A helical minibinder against a DUF2528 family protein from Serratia

The target is a DUF2528 family protein from Serratia, and the sequence shown may be one domain of it.

Target sequence: MNTIKWYDIIWEAHEDSPVLTVEIDPAVCTLDTLFGINDAFDHADERLAENDGDLLLTVLKMLGAHCFRQAMNDDWLQAGLYDQFRHGHVDGWPPLDGSCGITIINCDAPSIHYSEMHVSEVAR

Starting binder sequence: PLTKEEQEKKNWERLELLYKYIAKLAREAIKEGDKKYLKMLHEDAKKLAKKLLPPEKIEEGYKEMEEKFGIDLFTDEGYEEIKEELDNN

This is the structural model for those sequences.
Amino acid sequence: MNTIKWYDIIWEAHEDSPVLTVEIDPAVCTLDTLFGINDAFDHADERLAENDGDLLLTVLKMLGAHCFRQAMNDDWLQAGLYDQFRHGHVDGWPPLDGSCGITIINCDAPSIHYSEMHVSEVAR
Amino acid sequence: PLTKEEQEKKNWERLELLYKYIAKLAREAIKEGDKKYLKMLHEDAKKLAKKLLPPEKIEEGYKEMEEKFGIDLFTDEGYEEIKEELDNN
């Protein structure tokens, strides 16, 4: 039996390891839907091959990168994460309110810390 | 941009990779007796083949993918055979 599942997408390389949590309903979020999402962005074949044809894993990684980028961007402060995705269309993504079987549950807001910067002179 | 022939070759390779994954998922569904998911995989396989293959090459694609990966989830006959085996066990 296909069951609704929650996934955590974790940006482990970031010092704070921010987490995006999503709900997947496999009865609605089909492989055909996931194929369309991956194919809507450049480098689709390379991503899919890296993940051995696993469309769900591929799309979840893409969603993590997208959501963390948006969460750091001040543009999200005006509309909120849910509202932008629920009103449908964010740069080739379907609505992420569950209508396509993907629901954003929570997304940590990653921080850019001044103290993490490193400066070095480039030899010329 | 790709020629028609280069795009068709690329799409064939896409279907091959995706069907390898579908076959893996189907074997897991068969082991678990998950008839609902098996039906979903059958429907997805047909949709993806129609997206990626020219209409005149669909039957060739079905045969080659079955030969390579050992399972026919494209045809209704292949799907129904698997479903009947699950119903009888």
């Amino acid at each position: 039996m296909n069951t609704i599942k929650w996934y955590d997408i974790i940006w482990e390389a970031h010092e704070d390891s921010p987490v995006l949590t999503v709900e997947i309903d496999p009865a609605v979020c089909t492989l055909d839907t996931l194929f369309g999402i991956n194919d809507a962005f450049d480098h689709a074949d390379e991503r899919l091959a890296e993940n051995d044809g696993d469309l769900l894993l591929t799309v979840l990684k893409m969603l993590g990168a997208h959501c963390f980028r948006q969460a750091m961007n001040d543009d999200w402060l005006q509309a909120g994460l849910y509202d932008q995705f629920r009103h449908g269309h964010v740069d080739g993504w379907p609505p992420l309110d569950g209508s396509c079987g993907i629901t954003i549950i929570n997304c940590d807001a990653p921080s850019i810390h001044y103290s993490e910067m490193h400066v070095s002179e480039v030899a010329r | 941009p790709l020629t028609k022939e280069e795009q068709e070759k690329k799409n064939w390779e896409r279907l091959e990779l995706l069907y390898k994954y579908i076959a893996k998922l189907a074997r897991e569904a068969i082991k678990e007796g998950d008839k609902k998911y098996l039906k979903m995989l059958h429907e997805d396989a047909k949709k993806l083949a129609k997206k990626l293959l020219p209409p005149e090459k669909i039957e060739e694609g079905y045969k080659e993918m079955e030969e390579k990966f050992g399972i026919d989830l494209f045809t209704d006959e292949g799907y129904e055979e698997i479903k009947e085996e699950l119903d009888n066990n």

The structures and outcomes described here are all computed: each effect comes from a structure prediction model's view of the interface, and none has been confirmed by experiment.

The first variant carried a single replacement in the starting design, which served as the parent: leucine 18 to tyrosine. Its predicted binding was much weaker, so the parent stayed as it was. Leu18 sits on the binder's helix 1, where it packed against the target's Phe35, Leu48 and Leu55. The model gave no reliable placement for Tyr18, so its contacts are unknown. A likely reason is size: tyrosine is bulkier than leucine and may not fit among these nonpolar side chains.

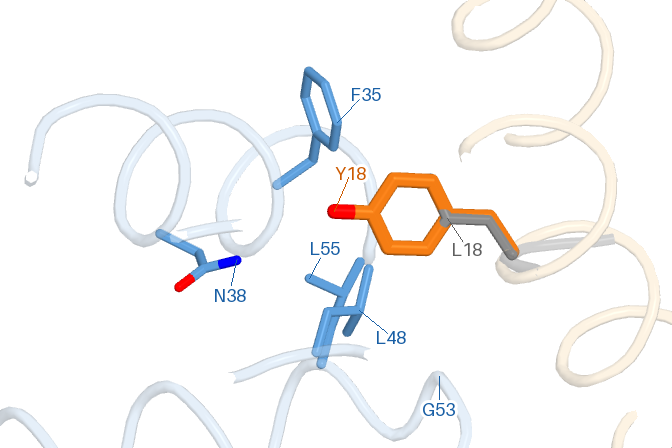
Leucine 18 to tyrosine, laid onto the parent's pose, with the old side chain gray, the new one orange, and the target's Phe35, Asn38, Leu48, Gly53 and Leu55 blue. Each close-up shows one of several predicted models, with close polar atoms joined by dashes; the text goes by what most predictions agree on, which may be fewer bonds.

The next variant changed tyrosine 37 to histidine. It was a far poorer predicted binder, and the parent was kept. Tyr37, on the binder's helix 2, lay against the target's Asn2. No dependable position was predicted for the histidine. Histidine is smaller and more polar than tyrosine, so it probably offers less aromatic surface to cover Asn2.

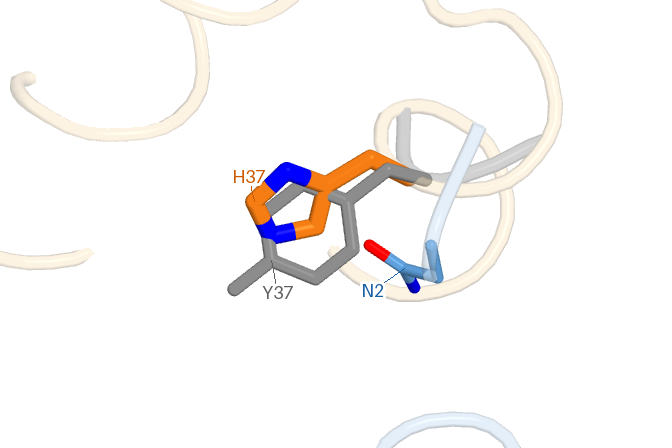
Tyrosine 37 to histidine, laid onto the parent's pose, beside the target's Asn2.

Two replacements on helix 1 were then made together: lysine 10 to arginine and leucine 18 to valine. Predicted binding was stronger, and this variant became the new parent. Lys10 had formed a salt bridge with the target's Asp45; Arg10 formed salt bridges with both Asp39 and Asp45. Val18 kept leucine's contacts with Phe35, Leu48 and Leu55, while the binder's unchanged Arg14 also came to rest on Phe35. The wider reach of Arg10 into the acidic pair may account for part of the gain, but the two replacements were not separated.

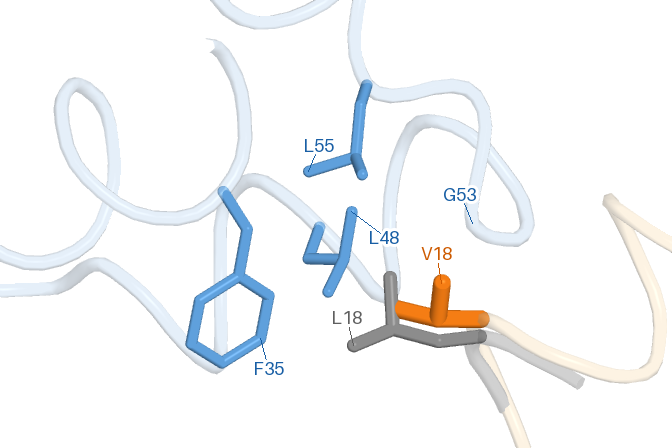
Leucine 18 to valine, with the target's Phe35, Leu48, Gly53 and Leu55.

From this parent, a variant combined leucine 17 to serine with leucine 41 to phenylalanine. The pair was computed to be strongly unfavorable, and neither replacement was carried forward. Leu17, on helix 1, had packed against the target's Ala49 and Asp52; Leu41, on helix 2, made only slight contact with Leu31. Neither new side chain was placed with confidence. Serine is small and polar, so it would probably give up much of leucine's nonpolar contact, though the phenylalanine may also have contributed.

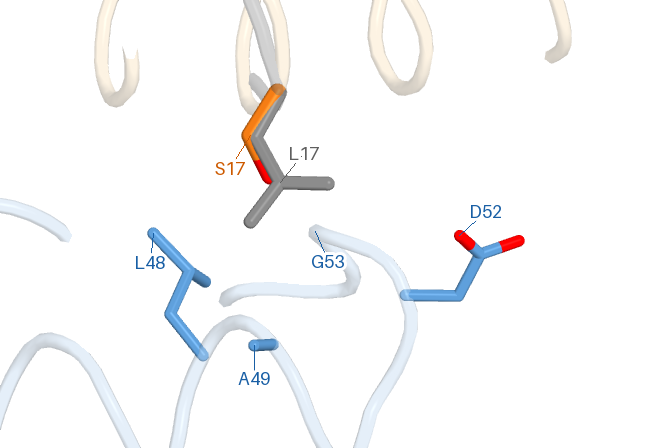
Leucine 17 to serine, laid onto the parent's pose, near the target's Leu48, Ala49, Asp52 and Gly53.

Another paired variant changed aspartate 44 to isoleucine and leucine 52 to phenylalanine, both on helix 2. Its predicted binding was much weaker, leaving the parent in place. The side chain of Asp44 had hydrogen-bonded to the target's backbone at Leu31 and Asp32, and Leu52 had packed on Phe35. The model offered no trustworthy arrangement for either newcomer. Isoleucine's side chain cannot form hydrogen bonds, which is a plausible cause, but the share due to Phe52 is unknown.

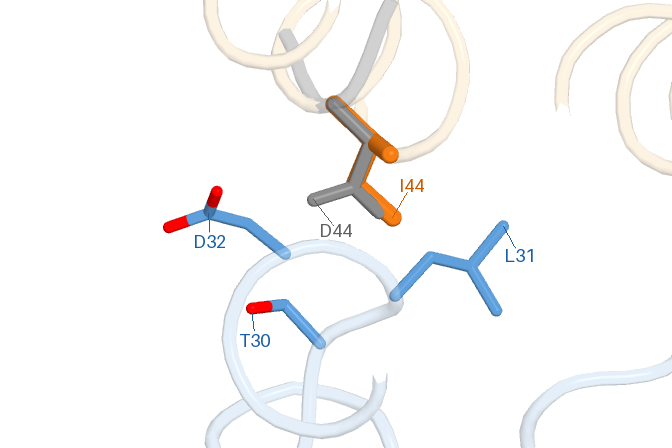
Aspartate 44 to isoleucine, laid onto the parent's pose, with the target's Thr30, Leu31 and Asp32.

Lysine 20 to tyrosine and methionine 40 to isoleucine came next, again as a pair. Together they were expected to hurt binding badly, and the parent did not change. Lys20, on helix 1, had paired its positive charge with the target's Asp52, while Met40, on helix 2, had packed against Ala27. Where the new side chains would sit could not be predicted with confidence. Tyrosine lacks lysine's charge, so loss of the salt bridge may explain some of the drop; the effect of Ile40 cannot be told apart.

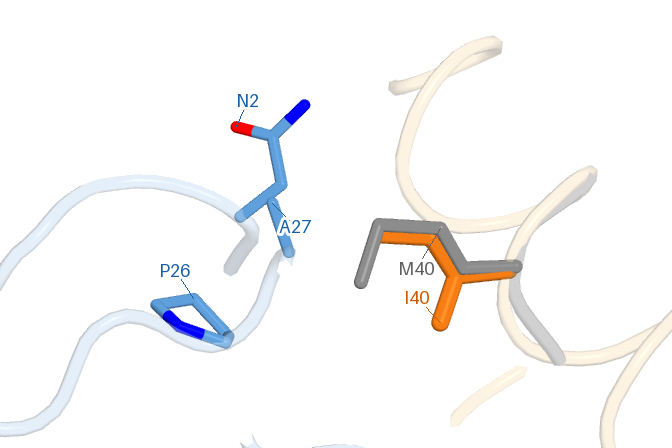
Methionine 40 to isoleucine, laid onto the parent's pose, around the target's Asn2, Pro26 and Ala27.

The following variant joined arginine 14 to histidine with lysine 36 to leucine. It was a much poorer predicted binder than the parent, which was retained. Arg14, on helix 1, had made salt bridges with the target's Asp39 and Asp45 and had also lain against Phe35. Lys36, on helix 2, had only a marginal contact with Asn2. The contacts of His14 and Leu36 remain unresolved. Histidine is shorter than arginine and only partly charged near neutral pH, so it is probably a weaker partner for two acids.

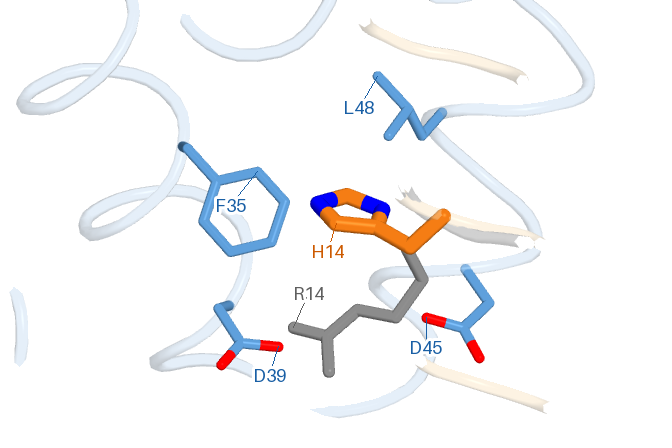
Arginine 14 to histidine, laid onto the parent's pose, with the target's Phe35, Asp39, Asp45 and Leu48.

Leucine 17 to alanine was tried alongside lysine 47 to arginine. Predicted binding was far weaker, and the parent stood. Leu17 had covered the target's Ala49 and Asp52, and Lys47, on helix 2, had packed on Asp32. The new interface was not modelled reliably. Arginine keeps lysine's positive charge, whereas alanine is much smaller than leucine, so lost nonpolar contact at position 17 is a reasonable suspicion, not an established cause.

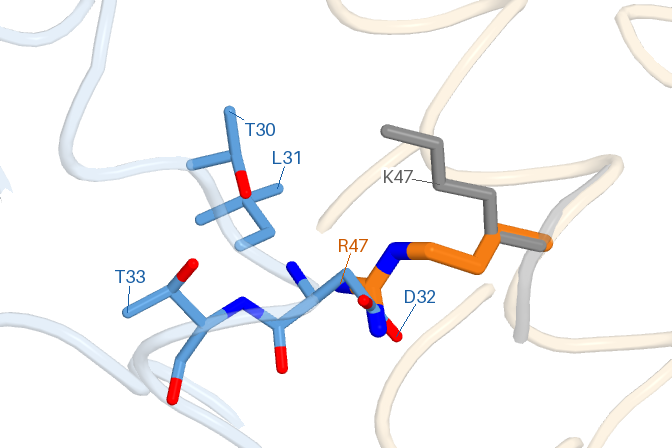
Lysine 47 to arginine, laid onto the parent's pose, with the target's Thr30, Leu31, Asp32 and Thr33.

A single replacement, arginine 10 to tyrosine, was computed to be highly unfavorable, and the parent kept its arginine. Arg10 had formed salt bridges with the target's Asp39 and Asp45. Tyr10 had no confidently predicted position. Because this was the only replacement, the drop belongs to position 10. The likely reason is the loss of a positive charge facing two negative ones.

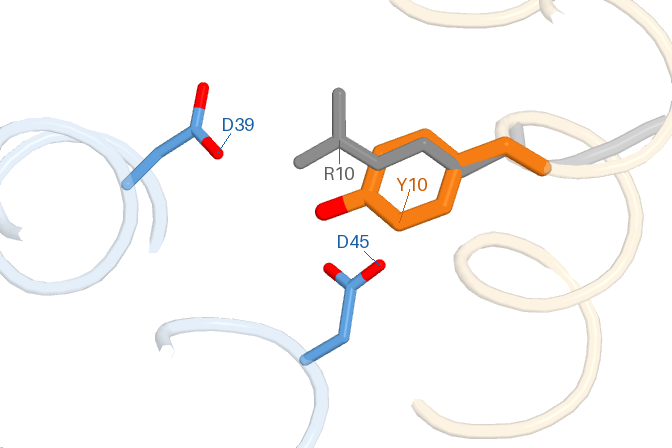
Arginine 10 to tyrosine, laid onto the parent's pose, beside the target's Asp39 and Asp45.

In the next variant, arginine 14 to lysine accompanied aspartate 34 to serine. The combination was expected to hurt binding greatly, so the parent remained. Arg14 had held the target's Asp39 and Asp45 and touched Phe35; Asp34, in the loop before helix 2, had hydrogen-bonded to Asn2. No firm contacts were predicted for either new residue. Lysine keeps the positive charge at position 14, so loss of charge there cannot be the explanation, and the cause stays open.

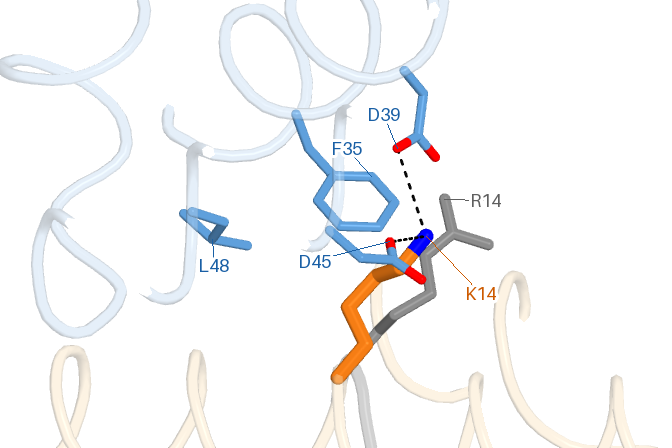
Arginine 14 to lysine, near the target's Phe35, Asp39, Asp45 and Leu48.

Leucine 15 to alanine, made alone, gave a much poorer predicted binder, and the parent was unchanged. Yet Leu15, on helix 1, had no steady contact with the target, so the interface does not explain the result. One possibility is that this nonpolar side chain helps hold the binder's own helices together, and that alanine is too small to do so.

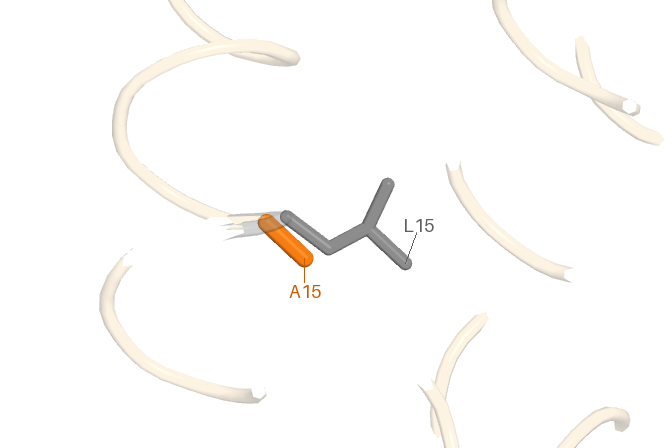
Leucine 15 to alanine, at a position with no target residue close by.

Methionine 40 to glutamine, also made alone, brought stronger predicted binding, and the variant became the parent. Met40 had packed on the target's Ala27. In its place, the side chain of Gln40 hydrogen-bonded to the backbone of Pro26. The gain belongs to this one replacement, and the new hydrogen bond is its probable source.

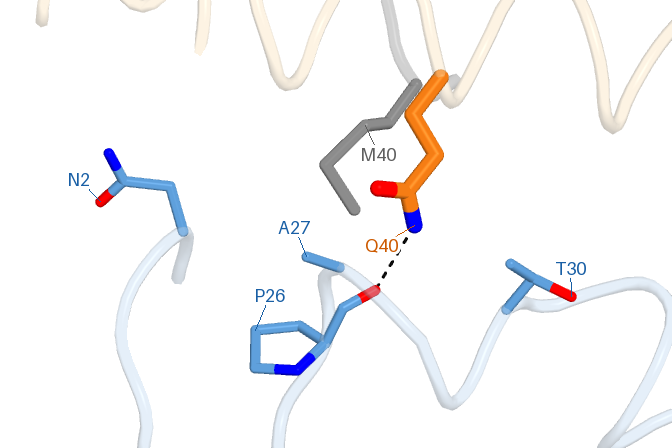
Methionine 40 to glutamine, with the target's Asn2, Pro26, Ala27 and Thr30.

Lysine 9 to glutamate left predicted binding essentially unchanged, and the parent was kept. Position 9 is on helix 1 but had no steady contact with the target, either before or after. Although the replacement reverses the side chain's charge, that charge is probably too far from the target to matter much.

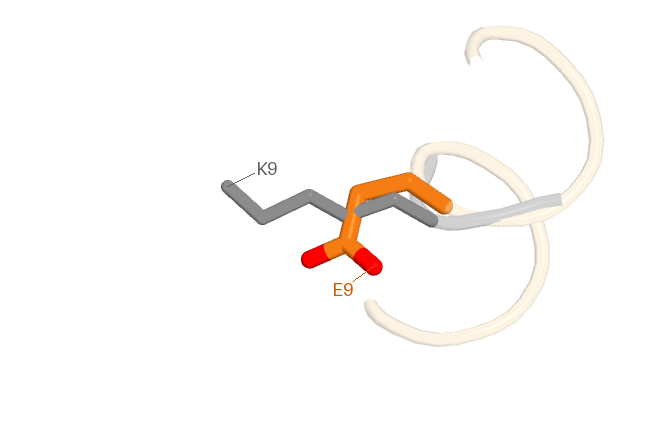
Lysine 9 to glutamate, with no target residue near enough to be drawn.

A variant with leucine 41 to alanine and aspartate 44 to arginine, both on helix 2, was a far poorer predicted binder; the parent was not altered. Leu41 had only grazed the target's Leu31, while Asp44 had packed on Leu31 and hydrogen-bonded to the backbone of Leu31 and Asp32. The model did not settle on contacts for the new pair. Arginine is longer than aspartate and opposite in charge, so it probably cannot take over the same role, but Ala41 may share the blame.

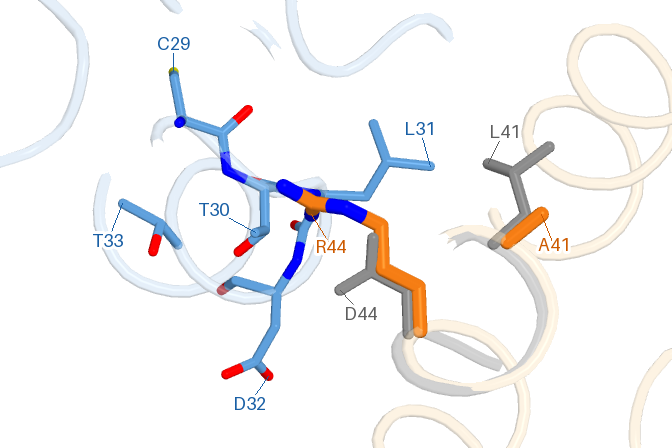
Leucine 41 to alanine and aspartate 44 to arginine, laid onto the parent's pose, with the target's Cys29, Thr30, Leu31, Asp32 and Thr33.

Arginine 14 to tryptophan and tyrosine 21 to methionine, both on helix 1, were introduced together. Predicted binding was much weaker, and the parent held. Trp14 packed on the target's Phe35, Asp39, Ala44 and Asp45 and hydrogen-bonded to Asp45, but Arg14's salt bridges with Asp39 and Asp45 were gone. Met21 still touched Gly53 and Asp54, without Tyr21's hydrogen bond to Asp54 or its contact with Leu31. The lost polar and charged interactions probably outweighed the added aromatic surface, though the two positions cannot be judged separately.

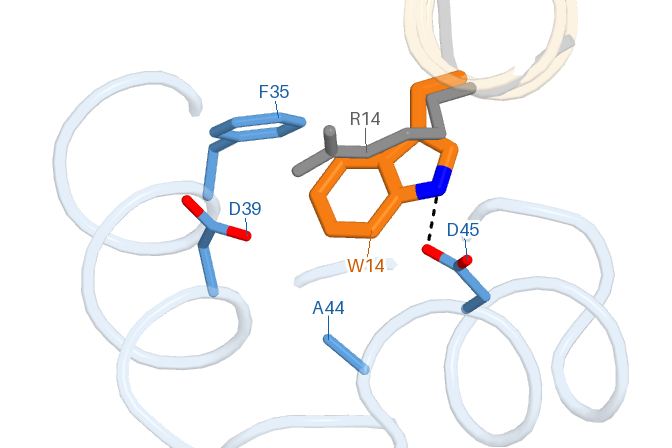
Arginine 14 to tryptophan, with the target's Phe35, Asp39, Ala44 and Asp45.

Tyrosine 79 to phenylalanine made no real difference to predicted binding, so the parent was retained. This residue lies on helix 4 and had no steady target contact in either form. Removing its hydroxyl group therefore took nothing visible from the interface.

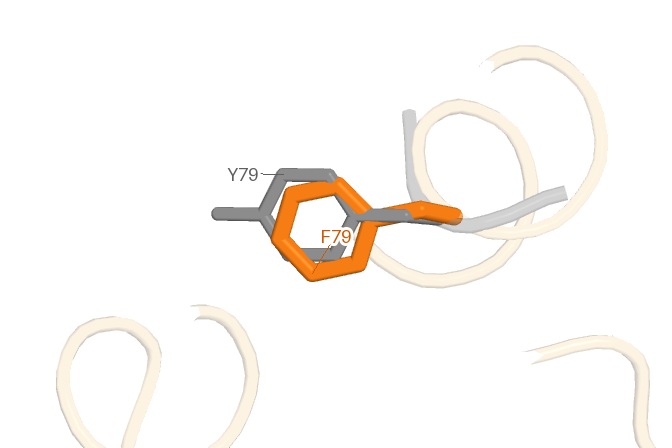
Tyrosine 79 to phenylalanine, away from any target residue.

Glutamate 28 to leucine was likewise computed to be neutral, and the parent was left alone. Position 28, on helix 1, had no steady contact with the target before or after. Exchanging a charged side chain for a nonpolar one probably mattered little because neither engaged the target.

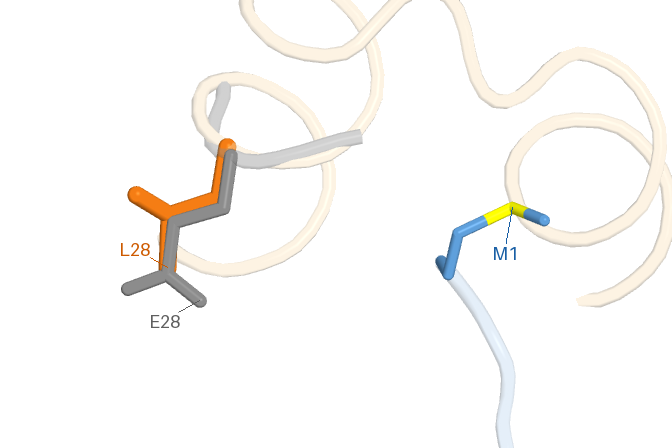
Glutamate 28 to leucine, with the target's Met1 drawn.

Valine 18 to phenylalanine, a single replacement, was expected to hurt binding severely, and the parent kept its valine. Val18 had packed on the target's Phe35, Leu48 and Leu55; Phe18 kept only Leu55. Elsewhere, the binder's Asp44 no longer hydrogen-bonded to the backbone of Asp32. Phenylalanine is nonpolar like valine, so its greater bulk is the likelier problem.

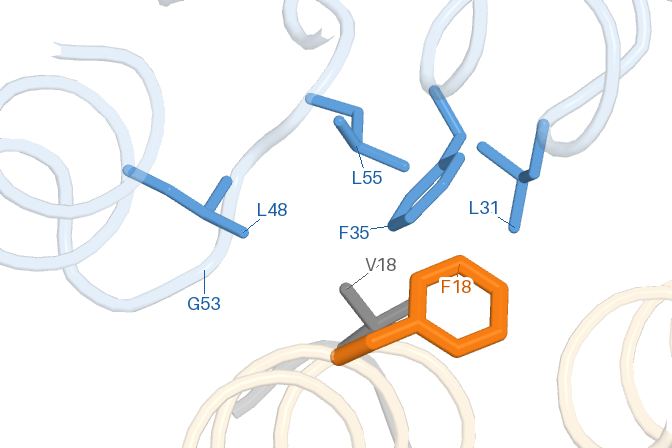
Valine 18 to phenylalanine, with the target's Leu31, Phe35, Leu48, Gly53 and Leu55.

The best design overall was therefore the parent carrying arginine 10, valine 18 and glutamine 40, with predicted binding far stronger than that of the starting design.

Best binder sequence: PLTKEEQEKRNWERLELVYKYIAKLAREAIKEGDKKYLKQLHEDAKKLAKKLLPPEKIEEGYKEMEEKFGIDLFTDEGYEEIKEELDNN

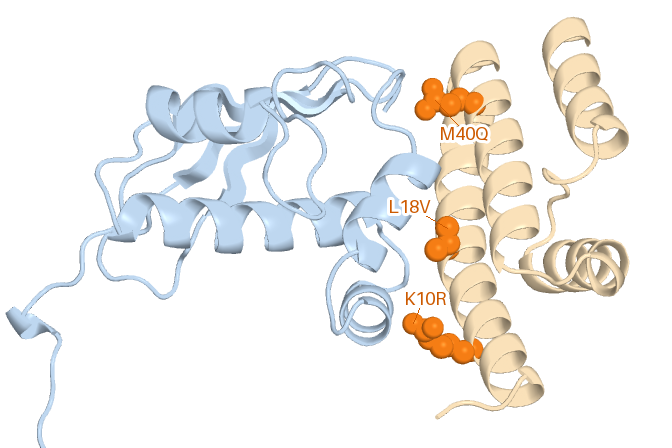
The whole complex, with the target pale blue, the binder pale orange, and the side chains that differ from the starting design shown as orange spheres.

Taken together, the predictions favor a binder that presents positive charge to the target's Asp39 and Asp45. Arginine suits position 10, where tyrosine alone was very costly. Arginine also looks best at position 14, but histidine, lysine and tryptophan were each tried there only alongside another replacement. Lysine at position 20 pairs with Asp52, and its exchange for tyrosine was likewise tested only in a pair.

Beside these charges, the target's Phe35, Leu48 and Leu55 favor a compact nonpolar side chain at position 18. Leucine and valine both fit there, while tyrosine and phenylalanine, each tested alone, were strongly disfavored. Leucine at position 17 seems worth keeping, since serine and alanine both appeared in much weaker variants, though never alone.

On helix 2, tyrosine 37 should stay against Asn2 rather than become histidine, and glutamine 40 is favored for its hydrogen bond to the backbone of Pro26. Aspartate 44 appears valuable for its hydrogen bonds to the backbone of Leu31 and Asp32; isoleucine and arginine both accompanied large losses there, again in pairs. Positions 9, 28 and 79 tolerated the replacements tried, but leucine 15 shows that a residue without target contact is not always free to change.